# Minibinder substitutions against a Cryobacterium oxidoreductase

The target was a nitroreductase family deazaflavin-dependent oxidoreductase from Cryobacterium.

Target sequence: MSTTHVRQGGYLPPSPFLQHVVNPVARTLGAPTLIVRGRTSGREIGTPVAPFDMEGDRYVIAGRGETQWVRNLRVAGRCELRIHWRRHPYRATELRGDEHARIAAAYLKRLGRRADAFLAELPDVADHPIFRLDPCALVFAPAEH

Starting minibinder sequence: MRRLTDAEQSRAIGRRLSLFFSFLYERFSARLERAAGSGDEAYKARLRRQRRNMQFEADAMYDYMNQQ

A model of the two together, with the target as the first chain:
């Protein structure tokens, strides 16, 4: 008897250990944190990330694929990075097509040997969303009523 | 009483995080050693995946600090 496939393409669900132990400790230790308003809850949600800079632009890439922060960022179009305990606002633009491929390739080249670990459980680079973050003066806007 | 530069602060943060994830990596390695004779291959596969994730997080955070 075959079981139904439970895996969604392009996504690795985080374990409860990652969500409830690892991420809060990492934030407490000062990890750069991406702050995005939840698309359903309206609450700010912080996720440790490793932003990277290329050719004068700043990016984030989703190692686990289409995660909750990816879905939230697609809706919000804006986020903040908390770096050195200070929050900096950004407009976020998702890369597509050849631009995504180019930036992903450059990122993997920078990782060198560590690229194998980055791709280990989600090997298709196209399954890793990338957003370019452009500094902006605006913070999260209140929801319109 | 010298204040740390942003680059020095990033390196200190990266070192702390790398040590934290390396500690978790070693904890999963110890679990895998205890399970070495086990026939529970699904459990061992989950432990290897968790251990690999800790290494990935350590590398990602250390790489971020080196951009500064």
């Amino acid at each position: 008897m075959s079981t139904t496939h439970v895996r969604q393409g392009g996504y690795l669900p985080p374990s409860p250990f990652l969500q409830h132990v690892v991420n809060p400790v990492a934030r407490t230790l000062g990890a750069p944190t991406l702050i995005v308003r939840g698309r359903t809850s309206g609450r700010e949600i912080g996720t440790p990330v490793a932003p990277f800079d290329m050719e004068g632009d700043r990016y984030v890439i989703a190692g686990r694929g289409e995660t909750q922060w990816v879905r939230n960022l697609r809706v919000a179009g804006r986020c903040e990075l908390r770096i050195h305990w200070r929050r900096h606002p950004y407009r976020a633009t998702e890369l597509r097509g050849d631009e995504h491929a180019r930036i992903a390739a450059a990122y993997l080249k920078r990782l060198g040997r560590r690229a194998d670990a980055f791709l280990a459980e989600l090997p298709d680079v196209a399954d890793h969303p990338i957003f370019r973050l452009d500094p902006c003066a605006l913070v999260f806007a209140p929801a319109e009523h | 009483m010298r204040r740390l530069t942003d680059a020095e602060q990033s390196r200190a943060i990266g070192r702390r995080l790398s040590l934290f994830f390396s500690f978790l990596y070693e904890r999963f390695s110890a679990r895998l050693e205890r399970a070495a004779g086990s026939g529970d291959e699904a459990y061992k596969a989950r432990l290897r995946r968790q251990r690999r994730n800790m290494q990935f997080e350590a590398d990602a955070m250390y790489d971020y600090m080196n951009q500064q």

None of these binders was made or assayed; all structures and binding effects are predictions.

## 1. S10H

S10, in the binder's first helix, hydrogen-bonded to target H84. Histidine here was predicted to be harmless but no help, so the starting design remained the incumbent. H10 lost the hydrogen bond and only grazed target I83. Contacts elsewhere came and went, including a new salt bridge from binder R49 to target E121, and may have balanced out.

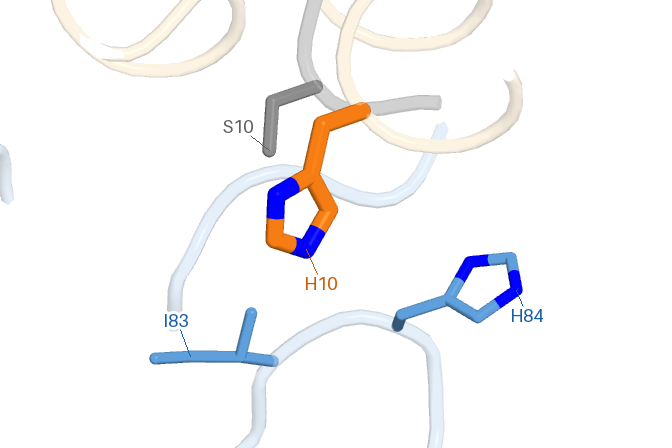
S10H near target I83 and H84, with the old side chain in gray, the new one in orange and target residues in blue. Only one of the repeated predictions is pictured each time, with dashes for its possible hydrogen bonds; a bond that most other predictions lack is treated as absent in the text.

## 2. D6G

Binder D6, early in helix 1, rested against target H84. With glycine, the modelled interaction was about as strong, and the incumbent stayed. G6 scarcely reached H84, and the binder shifted, trading some contacts for others. The aspartate side chain appeared dispensable.

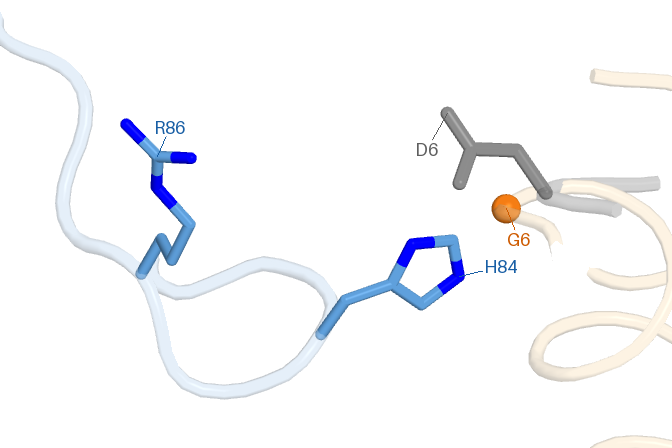
D6G with target H84 and R86.

## 3. N66Q

N66, in the binder's second helix, had no stable contact with the target. Lengthening it to glutamine was expected to leave affinity much the same, and the substitution was dropped. Q66 found no steady partner either, which probably explained why exchanging one amide for another mattered little.

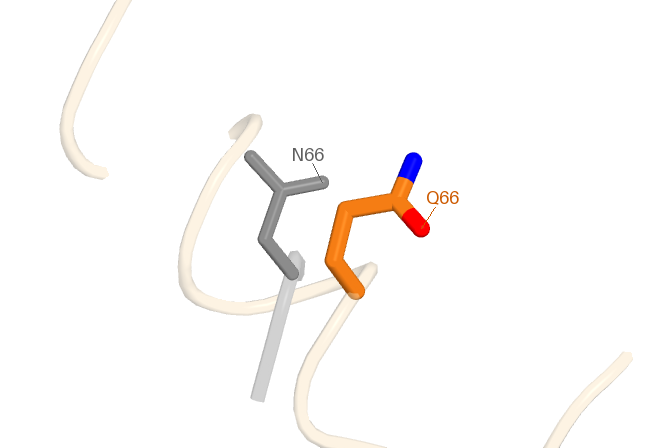
N66Q, with no target residue near enough to draw.

## 4. S18Y

Binder S18, in helix 1, made no lasting target contact. Tyrosine was predicted to strengthen binding, and this mutant became the incumbent. Y18 just brushed target R114. Elsewhere, binder D63 gained a salt bridge to target R110, and binder I13 took over from D6 against target H84. The longer side chain may have helped by reaching across the interface, though so light a contact did not fully explain the gain.

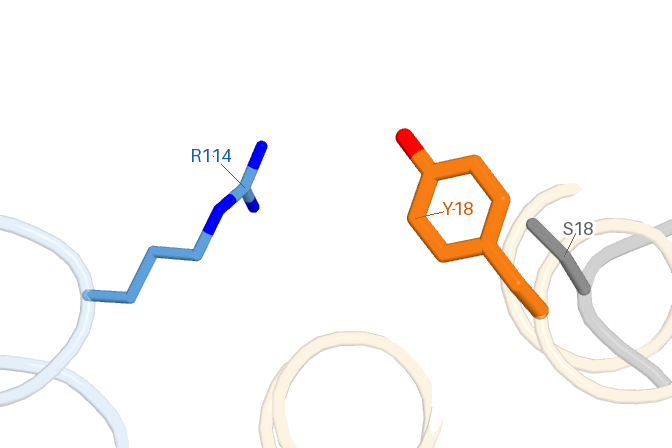
S18Y beside target R114.

## 5. R3Y

R3, in the binder's N-terminal loop, lay near another positive charge, target R86. Predicted binding hardly changed with tyrosine, and the incumbent was retained. Y3 removed the pairing of like charges but formed no consistent contact, suggesting that any repulsion there had cost little.

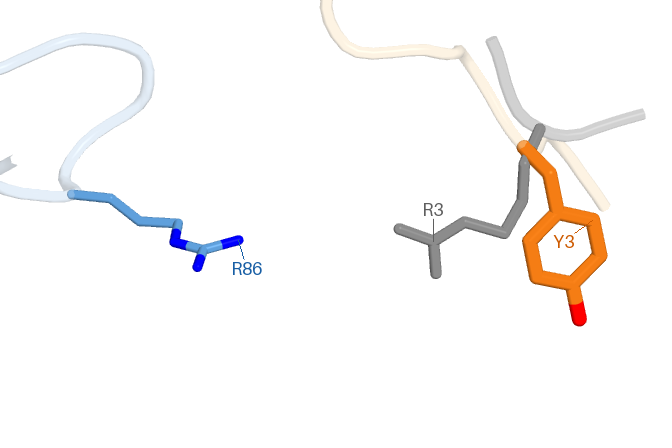
R3Y near target R86.

## 6. D63E

In helix 2, binder D63 formed a salt bridge with target R110 and lay against L111. Glutamate was predicted to be neither helpful nor harmful and was not kept. E63 leaned on both target residues without the salt bridge. Extra contact from the longer side chain may have offset the lost charge pairing.

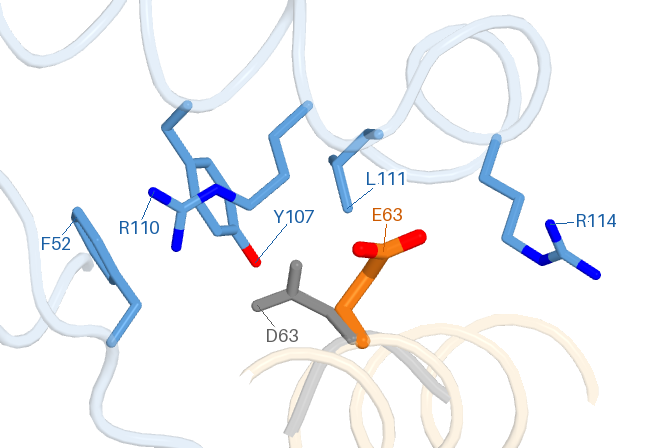
D63E among target F52, Y107, R110, L111 and R114.

## 7. Y64M

Binder Y64, late in helix 2, sat against target P32 and P51. Methionine was predicted to weaken binding severely, and the incumbent stood. The mutant could not be placed reliably on the target, so no new contacts could be assigned. Aromatic rings often stack well on prolines, and a flexible methionine plausibly could not supply the same broad, flat surface.

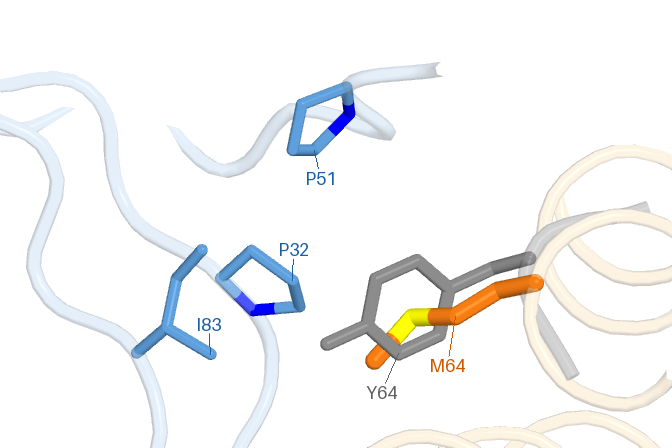
Y64M with target P32, P51 and I83.

## 8. Q9L

Q9, in binder helix 1, packed against target H84. The modelled interaction got stronger with leucine, and Q9L joined S18Y in the incumbent. L9 touched the same histidine, while binder I13 lost its contact with it. With no new partner involved, the benefit may have come from a nonpolar side chain covering the ring better than a polar amide had.

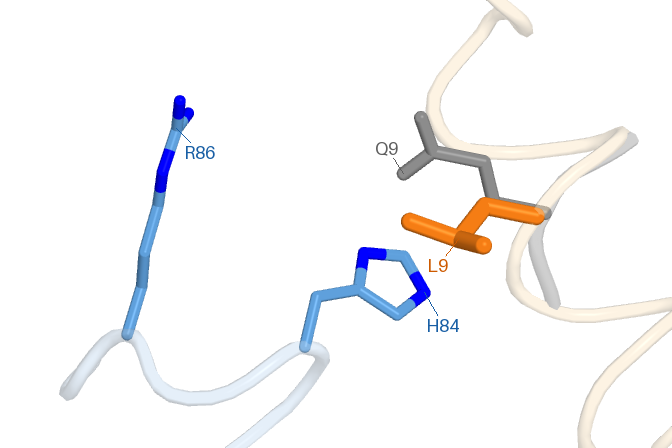
Q9L next to target H84 and R86.

## 9. N53D

Binder N53, in helix 2, made only glancing contact with target E121. Aspartate was expected to enhance affinity and was carried forward. Binder D53 hydrogen-bonded to the backbone and side chain of target S15, touched L18 and formed a salt bridge with R64. Binder Q50 and E57 also settled against target F17 and L18, respectively. The carboxylate probably suited this site because it could accept hydrogen bonds and pair with a positive charge without adding bulk.

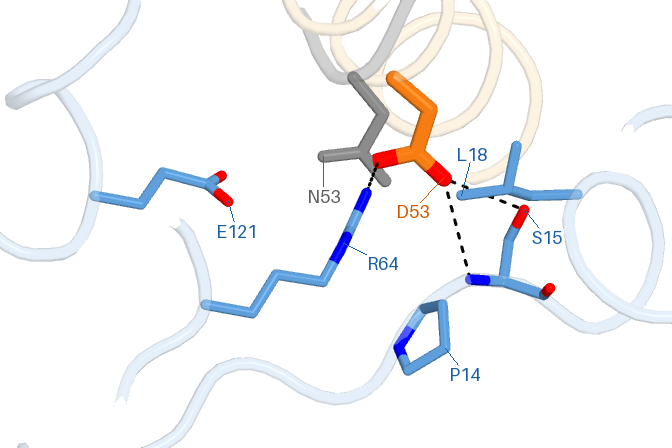
N53D amid target P14, S15, L18, R64 and E121.

## 10. Y64L

The incumbent's Y64 still lay on target P32 and P51. Leucine in its place was predicted to be harmful, so tyrosine stayed. L64 reached only P32, and hydrogen bonds from binder S10 to target H84 and from binder Q67 to target R110 disappeared. Hydrophobicity alone seemed insufficient here, as the shorter, branched side chain did not span both prolines.

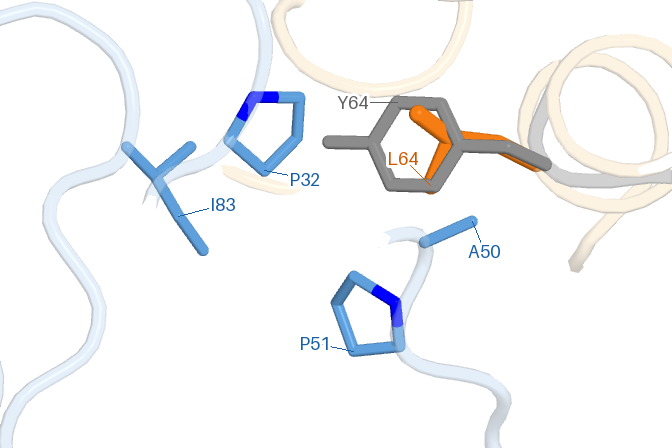
Y64L alongside target P32, A50, P51 and I83.

## 11. M65A

M65, in binder helix 2, had no regular partner on the target. Trimming it to alanine left the modelled interaction essentially unchanged, and the incumbent was kept. A65 was likewise unengaged, so this position probably contributed little to the interface despite being next to Y64.

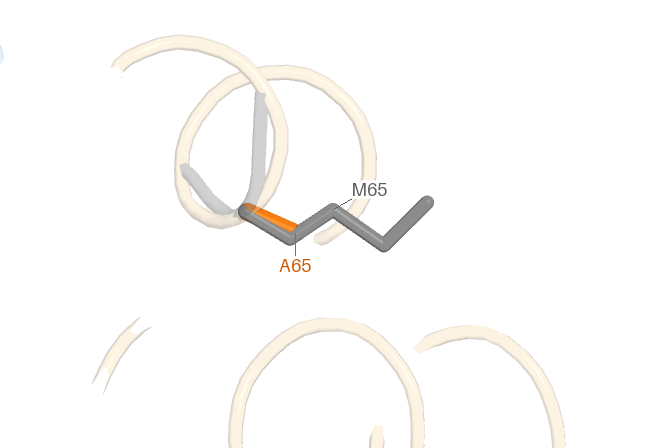
M65A, with no target residue within drawing range.

## 12. D63V

Binder D63 still paired with target R110 and touched L111. With valine, the modelled interaction got much stronger, making this mutant the incumbent. V63 nestled among target F52, Y107, R110 and L111. Other changes included new hydrogen bonds from binder Y18 to target R114 and from binder R52 to the backbone of target P13. The site appeared mainly hydrophobic: a compact nonpolar side chain could fill it without the cost of stripping water from a charge, which both aspartate and glutamate carried.

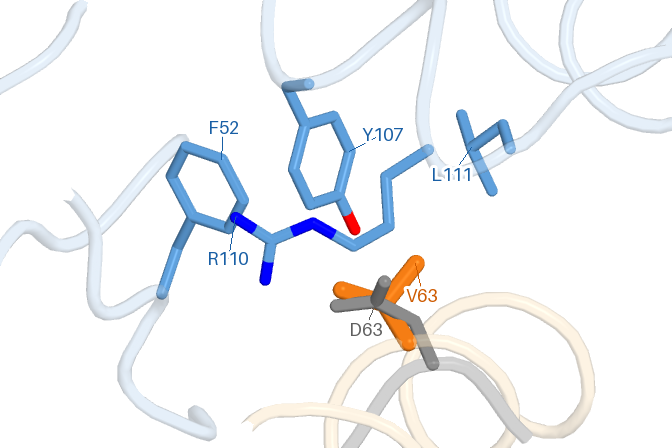
D63V surrounded by target F52, Y107, R110 and L111.

## 13. F21Y

In helix 1, binder F21 contacted target V22 and A26. Adding a hydroxyl was predicted to be harmless, though it brought no advantage and was not adopted. Y21 kept V22 but not A26, and binder E57 lost touch with target L18. The retained ring presumably did most of the work.

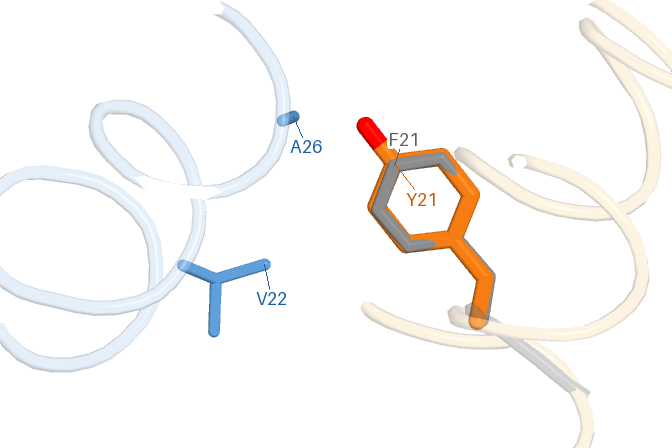
F21Y opposite target V22 and A26.

## 14. Y62H

Binder Y62, in helix 2, rested on target R114. Expected affinity was about the same with histidine, leaving the incumbent in place. H62 lay against the same arginine, suggesting that the smaller ring was enough for this contact.

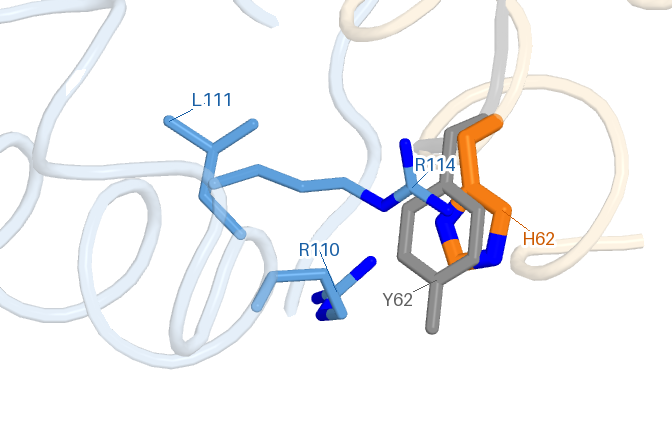
Y62H near target R110, L111 and R114.

## 15. Y64Q

By this point, binder Y64 covered target A50 as well as P32 and P51. Glutamine was expected to reduce affinity and was rejected. Q64 only skimmed P32 and A50. Binder S10 also lost its hydrogen bond to target H84, and binder Q67 lost its hold on target D53. Together with the methionine and leucine mutants, this pointed to a need for tyrosine's broad ring, although no other aromatic residue was tried.

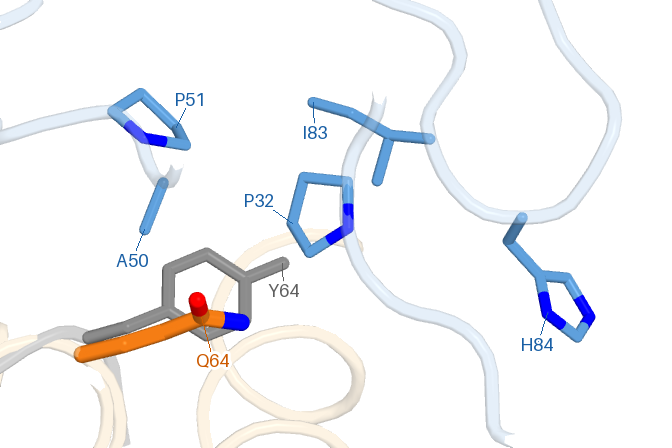
Y64Q with target P32, A50, P51, I83 and H84.

## 16. D53W

Binder D53 hydrogen-bonded to target S15, touched L18 and paired with R64. Tryptophan was predicted to weaken binding, and the incumbent kept its aspartate. W53 lay against L18 and R64, but the hydrogen bonds and salt bridge were gone, as was the bond from binder R52 to target P13. Bulk apparently could not replace a well-placed negative charge.

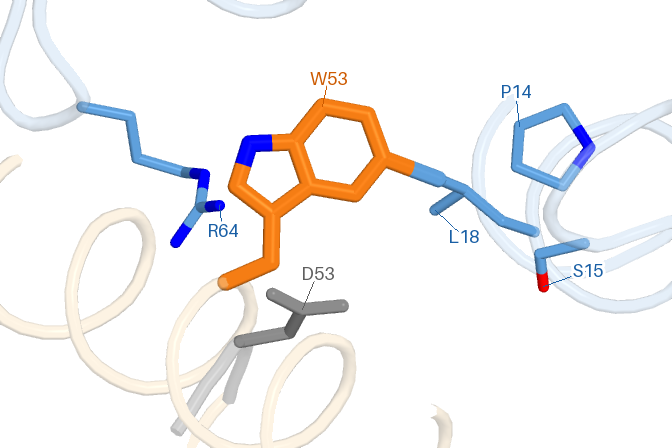
D53W among target P14, S15, L18 and R64.

## The final design and what the target favors

The best design carried Q9L+S18Y+N53D+D63V. It was predicted to bind far more strongly than the start, with a confidently modelled interface.

Final sequence: MRRLTDAELSRAIGRRLYLFFSFLYERFSARLERAAGSGDEAYKARLRRQRRDMQFEADAMYVYMNQQ

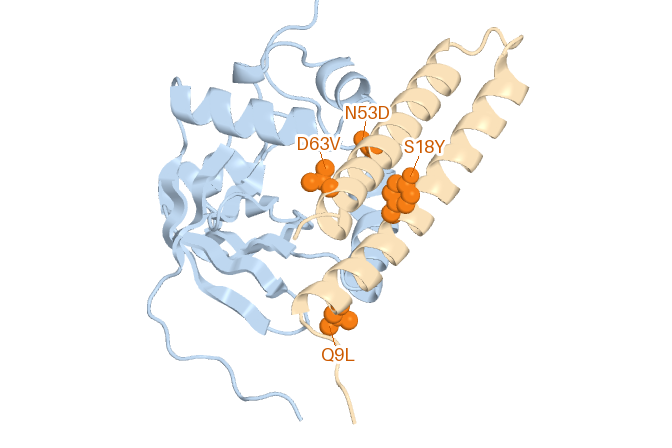
The whole final complex, with the target in pale blue, the binder in pale orange and the side chains that differ from the start as orange spheres.

On binder helix 2, the predictions favor a compact hydrophobic residue at position 63, facing target F52, Y107, R110 and L111. Valine there gave the largest predicted gain, despite costing a salt bridge. They also favor tyrosine at 64, over target P32, A50 and P51, and aspartate at 53, engaging target S15 and R64.

On helix 1, they favor leucine at 9, against target H84, and tyrosine at 18, reaching target R114. Binder L17, F20, F21 and L24 formed a nonpolar face along the target helix bearing V22, V25, A26 and L29. Of those binder residues only F21 was varied, and it tolerated tyrosine.

The predictions argue against giving up the ring at binder position 64, putting a bulky uncharged side chain at 53, or keeping an acid at 63. The substitutions tried at 3, 6, 10, 62, 65 and 66 made little difference to predicted binding.